The surface in question lay on nuclear transport factor 2 from flowering plants (Mesangiospermae). The binder covered two helical stretches rich in alanine and glycine, along with neighboring loop and strand residues. With side chains that small, much of what the target offered was close to its own backbone.

Here was the target: MDADAVAKAFVEHYYRTFDTNRPALVSLYQDGSMLTFEGQQFLGAAAIAGKLGSLPFAQCHHDINTVDCQPSGPQGGMLVFVSGSLRTGPDEHPLKFSQMFQLLPAGGNFYVQNDMFRLNYG

And here was the starting design, a 65-residue minibinder: QRLSRSEFEALLRERSPIAYEGFREQAENFYPNASPEEQEARVQRNLREFAKVMREEYEEAQRLQ

Backbone model:
């Protein structure tokens, strides 16, 4: 599977899981993973899952507009840059967002080493 | 709408088993050579941290109201 296909499959899985079974996202992260969420940093899968689980998105739906992917370092990793919109409830106006993932290979799978999320105001 | 304390505790109770299974999957995938006892210790430590962060973020959100 080529890099674009891997990145798009990851993005589809990530946001479906986020929107329908958010605590399960924990399996995509490791001890060394870092999330920056609107400027706040969380280190490790447990802290990241705790942050994501705490978000006040009662009914959440991500609409993905763009997915860009490029190689990240000599280890076979990739950067994935996502733009789209997020609805946090019925009849709420969509909020635009950007998110970057750095995926690294481990044990025949990929895990998220770095994750940066920002709502795009304006 | 912010969650009440009781709604938050119910949410944490609902989500903890799902997080547990995710931490078990993580341990099996990335630490396959650890003993079952070591894998379970890792899972329990991660569950405690998960719950701690969820509570801290909930309490922070309550202060900002």
């Amino acid at each position: 599977m080529d890099a674009d296909a891997v990145a798009k499959a990851f993005v589809e899985h990530y946001y479906r899981t986020f929107d329908t079974n958010r605590p399960a996202l924990v399996s995509l992260y490791q001890d060394g993973s870092m999330l920056t969420f609107e400027g706040q940093q969380f280190l490790g899968a447990a802290a990241i899952a705790g942050k994501l689980g705490s978000l006040p998105f009662a009914q959440c739906h991500h609409d993905i507009n763009t997915v860009d992917c490029q190689p990240s370092g000599p280890q076979g990793g990739m950067l994935v840059f996502v733009s789209g919109s997020l609805r946090t409830g019925p009849d709420e106006h969509p909020l635009k967002f950007s998110q970057m993932f750095q995926l690294l290979p481990a044990g025949g799978n990929f895990y998220v080493q770095n994750d940066m999320f920002r709502l795009n105001y304006g | 709408q912010r969650l009440s304390r009781s709604e938050f505790e119910a949410l944490l109770r609902e989500r903890s088993p799902i997080a547990y299974e995710g931490f078990r999957e993580q341990a099996e995938n990335f630490y396959p050579n650890a003993s079952p006892e070591e894998q379970e210790a890792r899972v329990q430590r991660n569950l405690r941290e998960f719950a701690k962060v969820m509570r801290e973020e909930y309490e922070e959100a309550q202060r900002l109201q």

Every structure and every verdict on binding came from computation rather than measurement. The binder met the target with two helices, and in each round a script made substitutions in the best design so far, which I'll call the incumbent.

## Round 1: R15K and Q26R

We began on the binder's first helix. R15 touched the target's P23 and G53, hydrogen-bonding to the latter's backbone, but sat near the target's positive R22. Binder Q26 hydrogen-bonded to the backbone of target Y29. Together, R15K and Q26R decreased predicted affinity, so the starting design stayed.

R26 kept its backbone bond and added contacts, including a salt bridge to target D31. K15 lost target G53 while remaining near R22. That loss may have outweighed the gains, though the pair couldn't be separated.

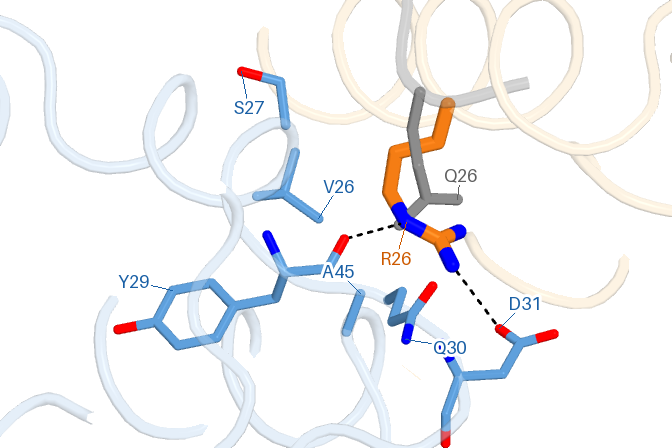
Q26R beside target V26, Y29 and D31, with the old side chain gray, the new one orange and target residues blue. Here and below, any dashes link polar atoms that lie close in one sampled model; only those that persist from model to model count as bonds in the text.

## Round 2: V53D

On the binder's second helix, V53 rested against target F42, A47 and G50. The V53D variant's computed affinity was far lower than the incumbent's. No reliable bound arrangement emerged, plausibly because burying a charge against this nonpolar patch was too costly.

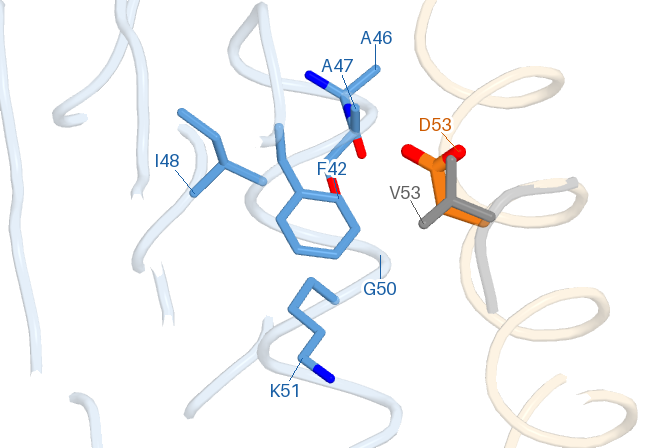
V53D overlaid on the incumbent's pose, near target F42, A47 and G50.

## Round 3: Q26S and V53Y

Next, Q26S shortened the side chain that reached target Y29, while V53Y enlarged the one beside target F42. Versus the incumbent, this was predicted to be much the weaker binder. Its placement was uncertain; serine may have fallen short, tyrosine may have crowded the patch, or both.

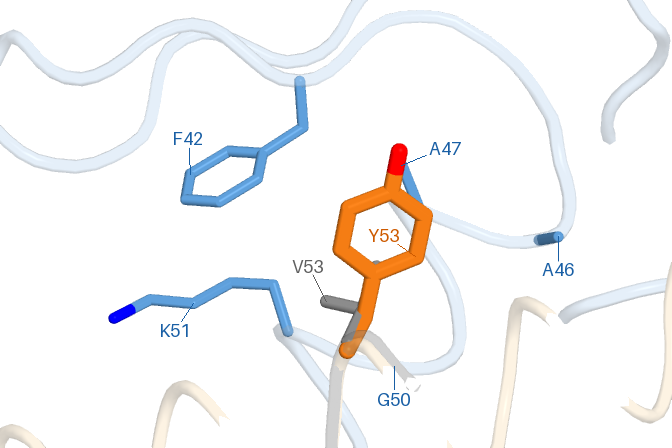
V53Y among target F42, A47, G50 and K51.

## Round 4: R42L

Binder R42, on the second helix, formed a salt bridge with target D31. The R42L substitution decreased modeled affinity. Leucine made no lasting contact with the target, which suggested that the charge pair had been contributing.

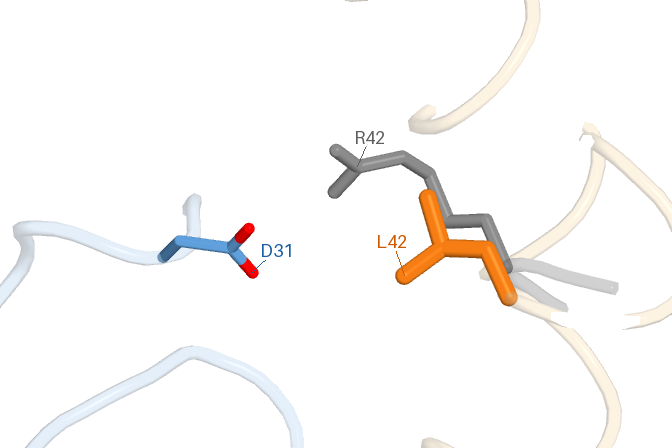
R42L beside target D31.

## Round 5: F23V and Q26T

Back on the first helix, binder F23 covered target V26, A45 and A46, and binder Q26 held the backbone of target Y29. With F23V and Q26T, expected affinity fell far below the incumbent's. The complex couldn't be modeled with confidence. Both replacements were shorter and branched near the backbone, so lost reach or a less stable helix were possible causes.

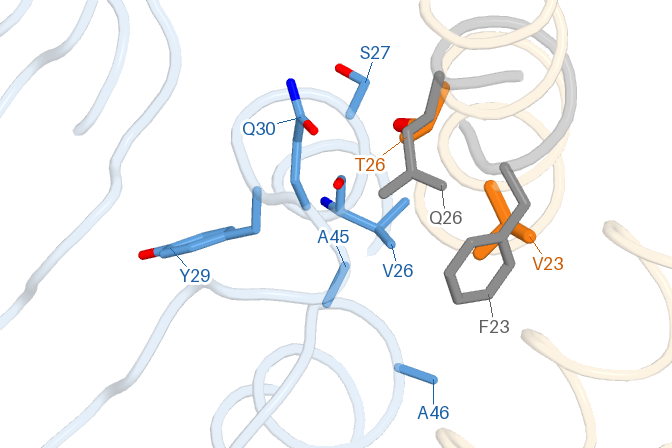
F23V and Q26T overlaid on the incumbent's pose, with target V26, Y29, A45 and A46.

## Round 6: A19S and F50I

The binder's A19, on the first helix, grazed target P23 and V26, while its F50, on the second, lay over target A49 and G50. The variant with A19S and F50I was predicted to be by far the weaker binder. There was no dependable pose to inspect. Losing a flat ring over glycine seemed a likely cost, but the polar serine could also have mattered.

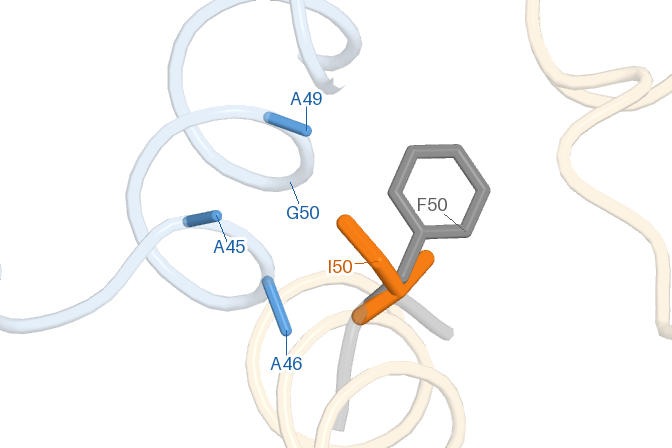
F50I overlaid on the incumbent's pose, near target A46, A49 and G50.

## Round 7: R15T

Recall that binder R15 touched target P23 and G53 while sitting close to the target's R22. On its own, R15T increased predicted affinity, and this variant became the incumbent.

Threonine kept only the contact with target P23. Apparently, relief from charge repulsion was worth more than the packing and hydrogen bond given up at G53.

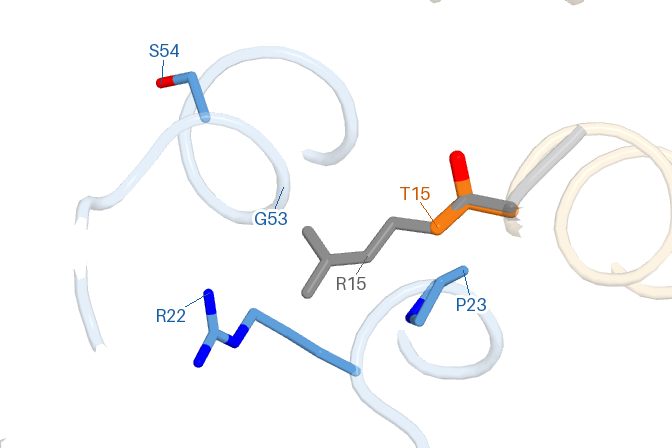
R15T with target R22, P23 and G53.

## Round 8: E57Q

Binder E57, on the second helix, lay against target F42, K51 and S54, forming a salt bridge with K51. The E57Q variant's computed affinity was about the same as the incumbent's, so glutamate stayed. Glutamine preserved the packing and hydrogen-bonded to that lysine, suggesting that a neutral partner could serve equally well.

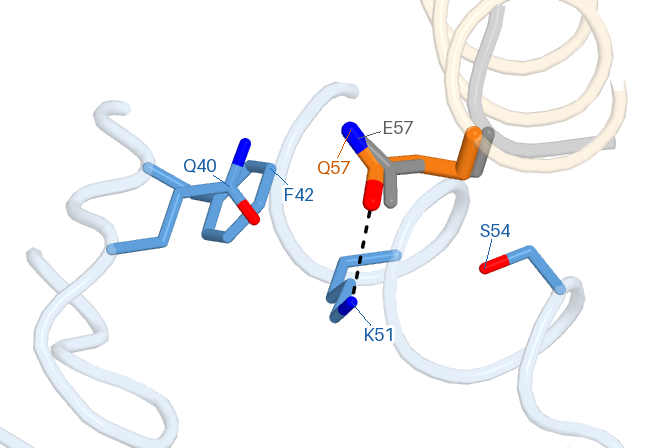
E57Q with target F42, K51 and S54.

## Round 9: I18W and F50L

On the binder's first helix, I18 touched target P23 and A24; binder F50 covered target A49 and G50. Versus the incumbent, the variant with I18W and F50L was expected to bind far more weakly. It found no convincing position on the target. Tryptophan's bulk, the missing phenyl ring, or both might have been responsible.

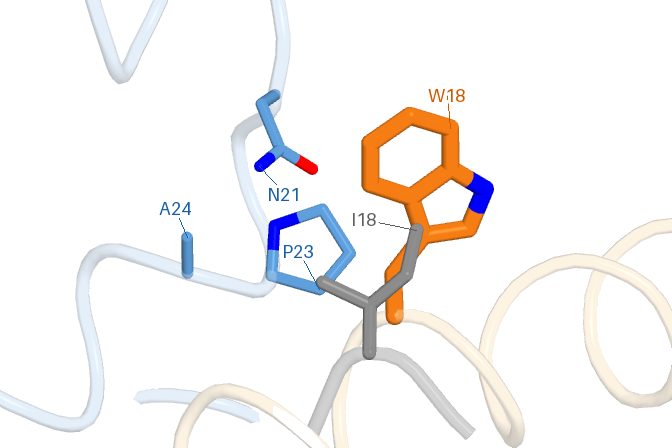
I18W near target N21, P23 and A24.

## Round 10: F30L and K52R

The binder's F30, on the first helix, leaned on target Q30 and Y111, whereas its K52, on the second, had no consistent partner. F30L with K52R left predicted affinity essentially unaltered, and neither was kept.

Leucine retained target Q30 but lost Y111, arginine stayed unengaged, and a few contacts shifted elsewhere. This particular ring looked dispensable.

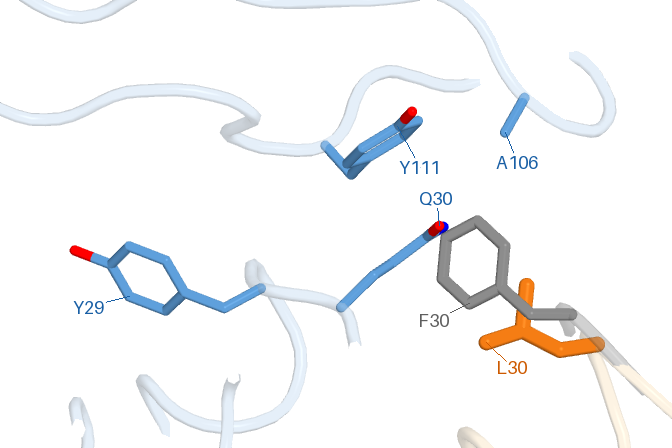
F30L with target Q30, A106 and Y111.

## Round 11: M54T

Binder M54 stretched from the second helix across target G50 and G53. With M54T, modeled affinity was far lower than the incumbent's, and the binding geometry was unresolved. Glycines offered no side chain to meet the binder halfway, so threonine was probably too short and polar to cover them.

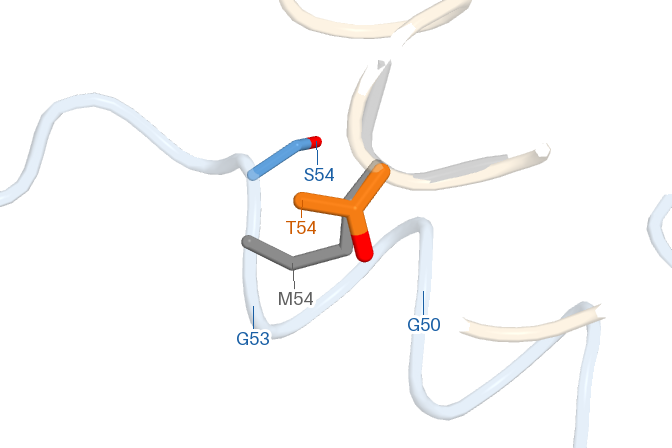
M54T overlaid on the incumbent's pose, beside target G50, G53 and S54.

## Round 12: Q26Y

Here binder Q26, the hydrogen-bond partner of target Y29's backbone, changed alone. The Q26Y variant was predicted to be a much weaker binder than the incumbent. Without a trustworthy pose, my inference was that a rigid ring couldn't reproduce glutamine's bond in the space available.

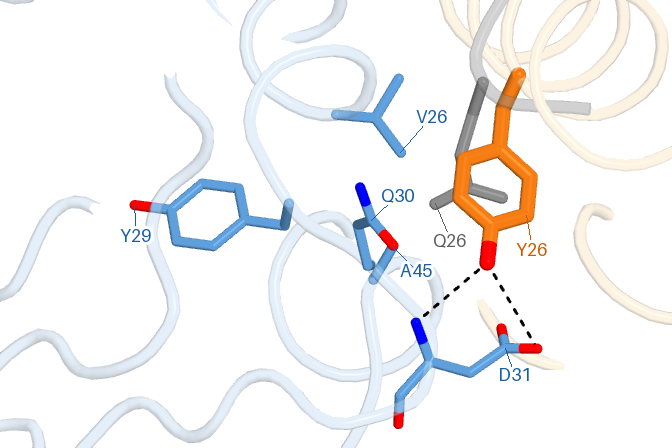
Q26Y among target V26, Y29, Q30 and D31.

## Round 13: T15Y

The threonine now at binder position 15 touched only target P23. The T15Y substitution increased computed affinity and was carried forward.

Tyrosine reached both P23 and G53 on the target, and the contact with target S54 passed from binder E57 to M54. The likely advantage was that tyrosine recovered arginine's reach without bringing back its positive charge.

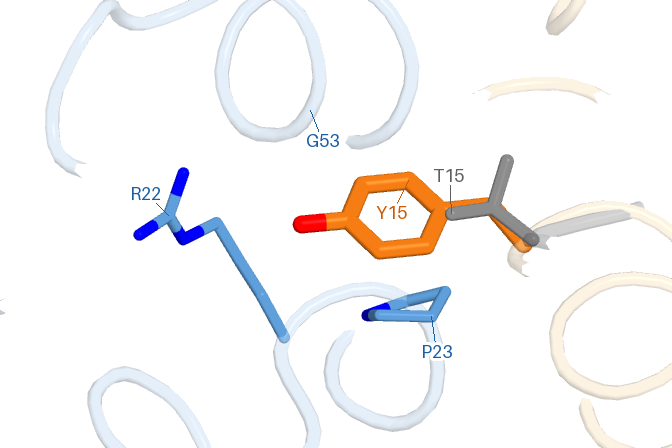
T15Y with target R22, P23 and G53.

## Round 14: E25S and F50V

Binder E25, on the first helix, only brushed target S27, while binder F50 sat over target A49 and G50. With E25S and F50V, predicted affinity was far below the incumbent's.

Serine made no stable contact, valine touched target A46 instead of A49 and G50, and binder E57 slipped off target F42. Uncovering that alanine and glycine seemed the likelier problem, although neither substitution was tested alone.

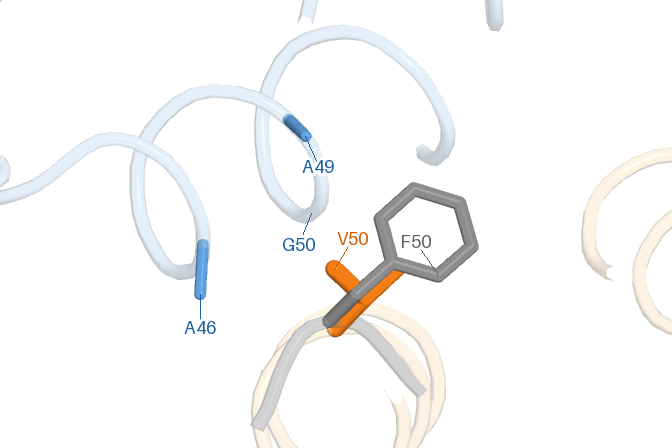
F50V near target A46, A49 and G50.

## Round 15: Y15I and F50I

Two binder rings became isoleucine: Y15, which spanned target P23 and G53, and F50, which spanned target A49 and G50. Versus the incumbent, this variant was modeled as much the weaker binder.

Notice that each isoleucine lost its target glycine, leaving only P23 or A49. Binder E57 also lost target F42 again. Branched side chains perhaps couldn't lie along the target's backbone as the rings had.

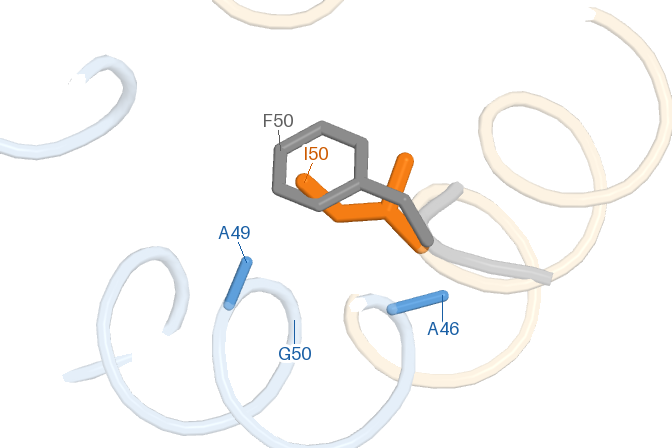
F50I near target A46, A49 and G50.

## Round 16: A19V and F30R

Binder A19 scarcely reached target P23 and V26, and in this incumbent binder F30 touched target Q30, A106 and Y111. Together, A19V and F30R increased predicted affinity, and both entered the incumbent.

Valine settled against target P23 and V26, while arginine merely skimmed target Q30 and D31. Binder Q26 gained a bond to target V26's backbone, though hydrogen bonds to target D31 and Q40 disappeared. Filling a small hydrophobic gap was a plausible explanation, but the result belonged to the pair.

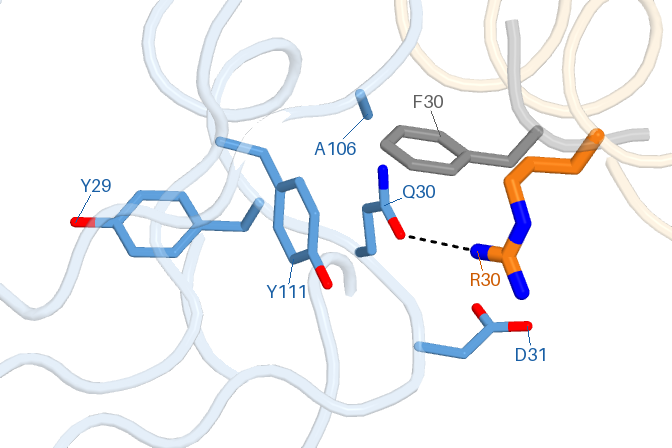
F30R with target Q30, D31, A106 and Y111.

## Round 17: N46S and F50L

On the binder's second helix, N46 rested on target A46, one turn from where binder F50 covered target A49 and G50. With N46S and F50L, expected affinity was far lower than the incumbent's.

Serine hardly reached its alanine, and binder E57 again lost target F42. Leucine still touched both of phenylalanine's partners, so the contacts didn't readily explain so large a drop. The shape of the fit may have mattered.

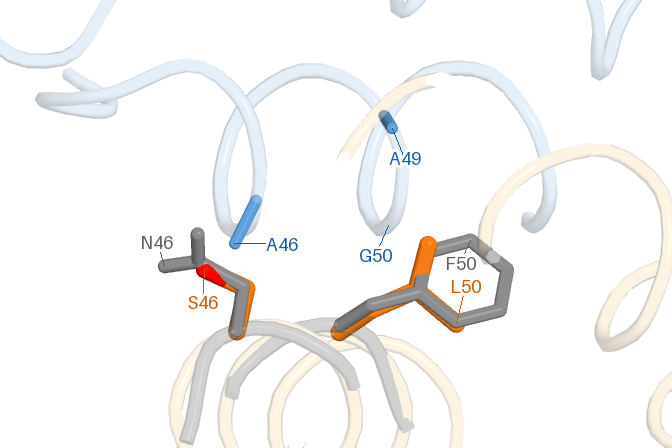
N46S and F50L with target A46, A49 and G50.

## Round 18: R30A

Binder R30 made only glancing contact with target Q30 and D31. The R30A variant was predicted to be about as good a binder as the incumbent, which stayed in place.

Alanine had no persistent contact, so arginine apparently added little. That pointed toward A19V as the source of the earlier gain, without excluding a benefit from removing phenylalanine.

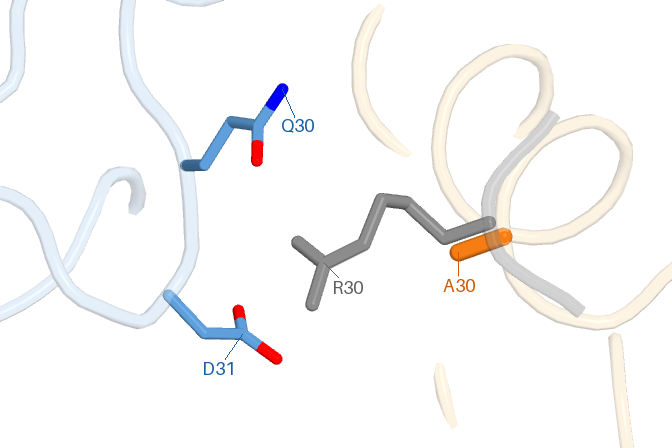
R30A beside target Q30 and D31.

## Round 19: Y58N

Binder Y58, far along the second helix, just grazed target S54. The Y58N substitution decreased computed affinity and was dropped.

Asparagine grazed the same serine, and hydrogen bonds to target D31 and Q40 returned elsewhere, so the contacts didn't explain the loss. Tyrosine may have helped support the binder's own helix.

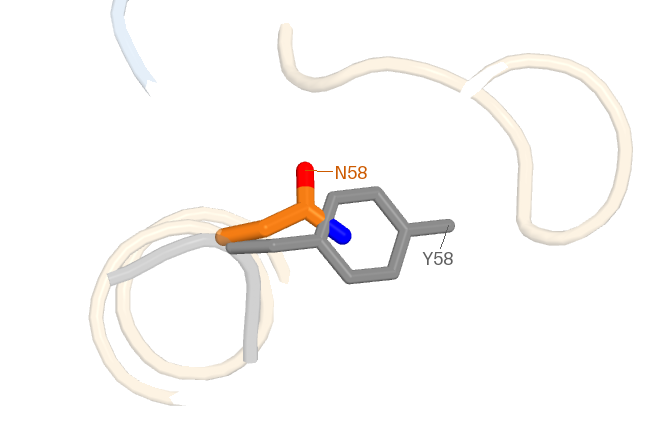
Y58N on the binder, with no target residue close enough to be drawn.

## What the target asked for

The best design overall came from round 16. It differed from the start by R15Y, A19V and F30R, had a confidently modeled interface, and was predicted to bind far better.

Its sequence was: QRLSRSEFEALLREYSPIVYEGFREQAENRYPNASPEEQEARVQRNLREFAKVMREEYEEAQRLQ

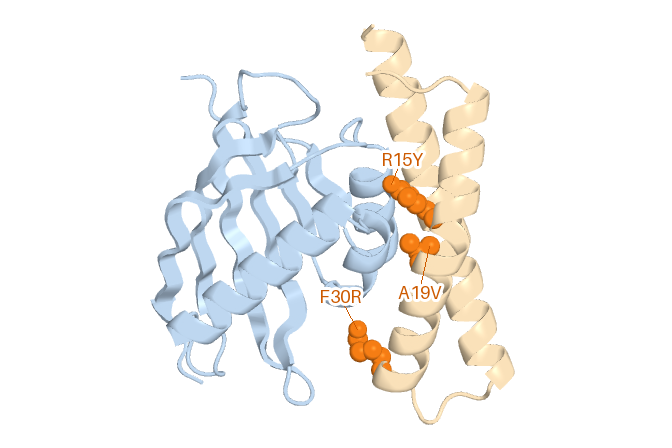
The final complex, with the target pale blue, the binder pale orange and side chains that differ from the start as orange spheres.

So what did the predictions favor? Mostly, they favored close, nonpolar cover over the target's small residues. On the binder's first helix, that meant an uncharged ring at 15 spanning target P23 and G53, and probably valine at 19, with I18 and F23 alongside. On the second helix, it meant a compact hydrophobic residue at 53, a long one at 54, and phenylalanine at 50. Every variant lacking F50 was predicted to bind far more weakly, although each carried a second substitution.

Around that core, the predictions favored binder Q26 reaching the target's backbone, binder R42 pairing with target D31, and glutamate or glutamine at 57 beside target K51. They also preferred tyrosine to asparagine at binder position 58, while position 30 was tolerant. They argued against positive charge near target R22, aspartate at binder position 53, a bulky ring at 26, and shorter side chains over the target's glycines.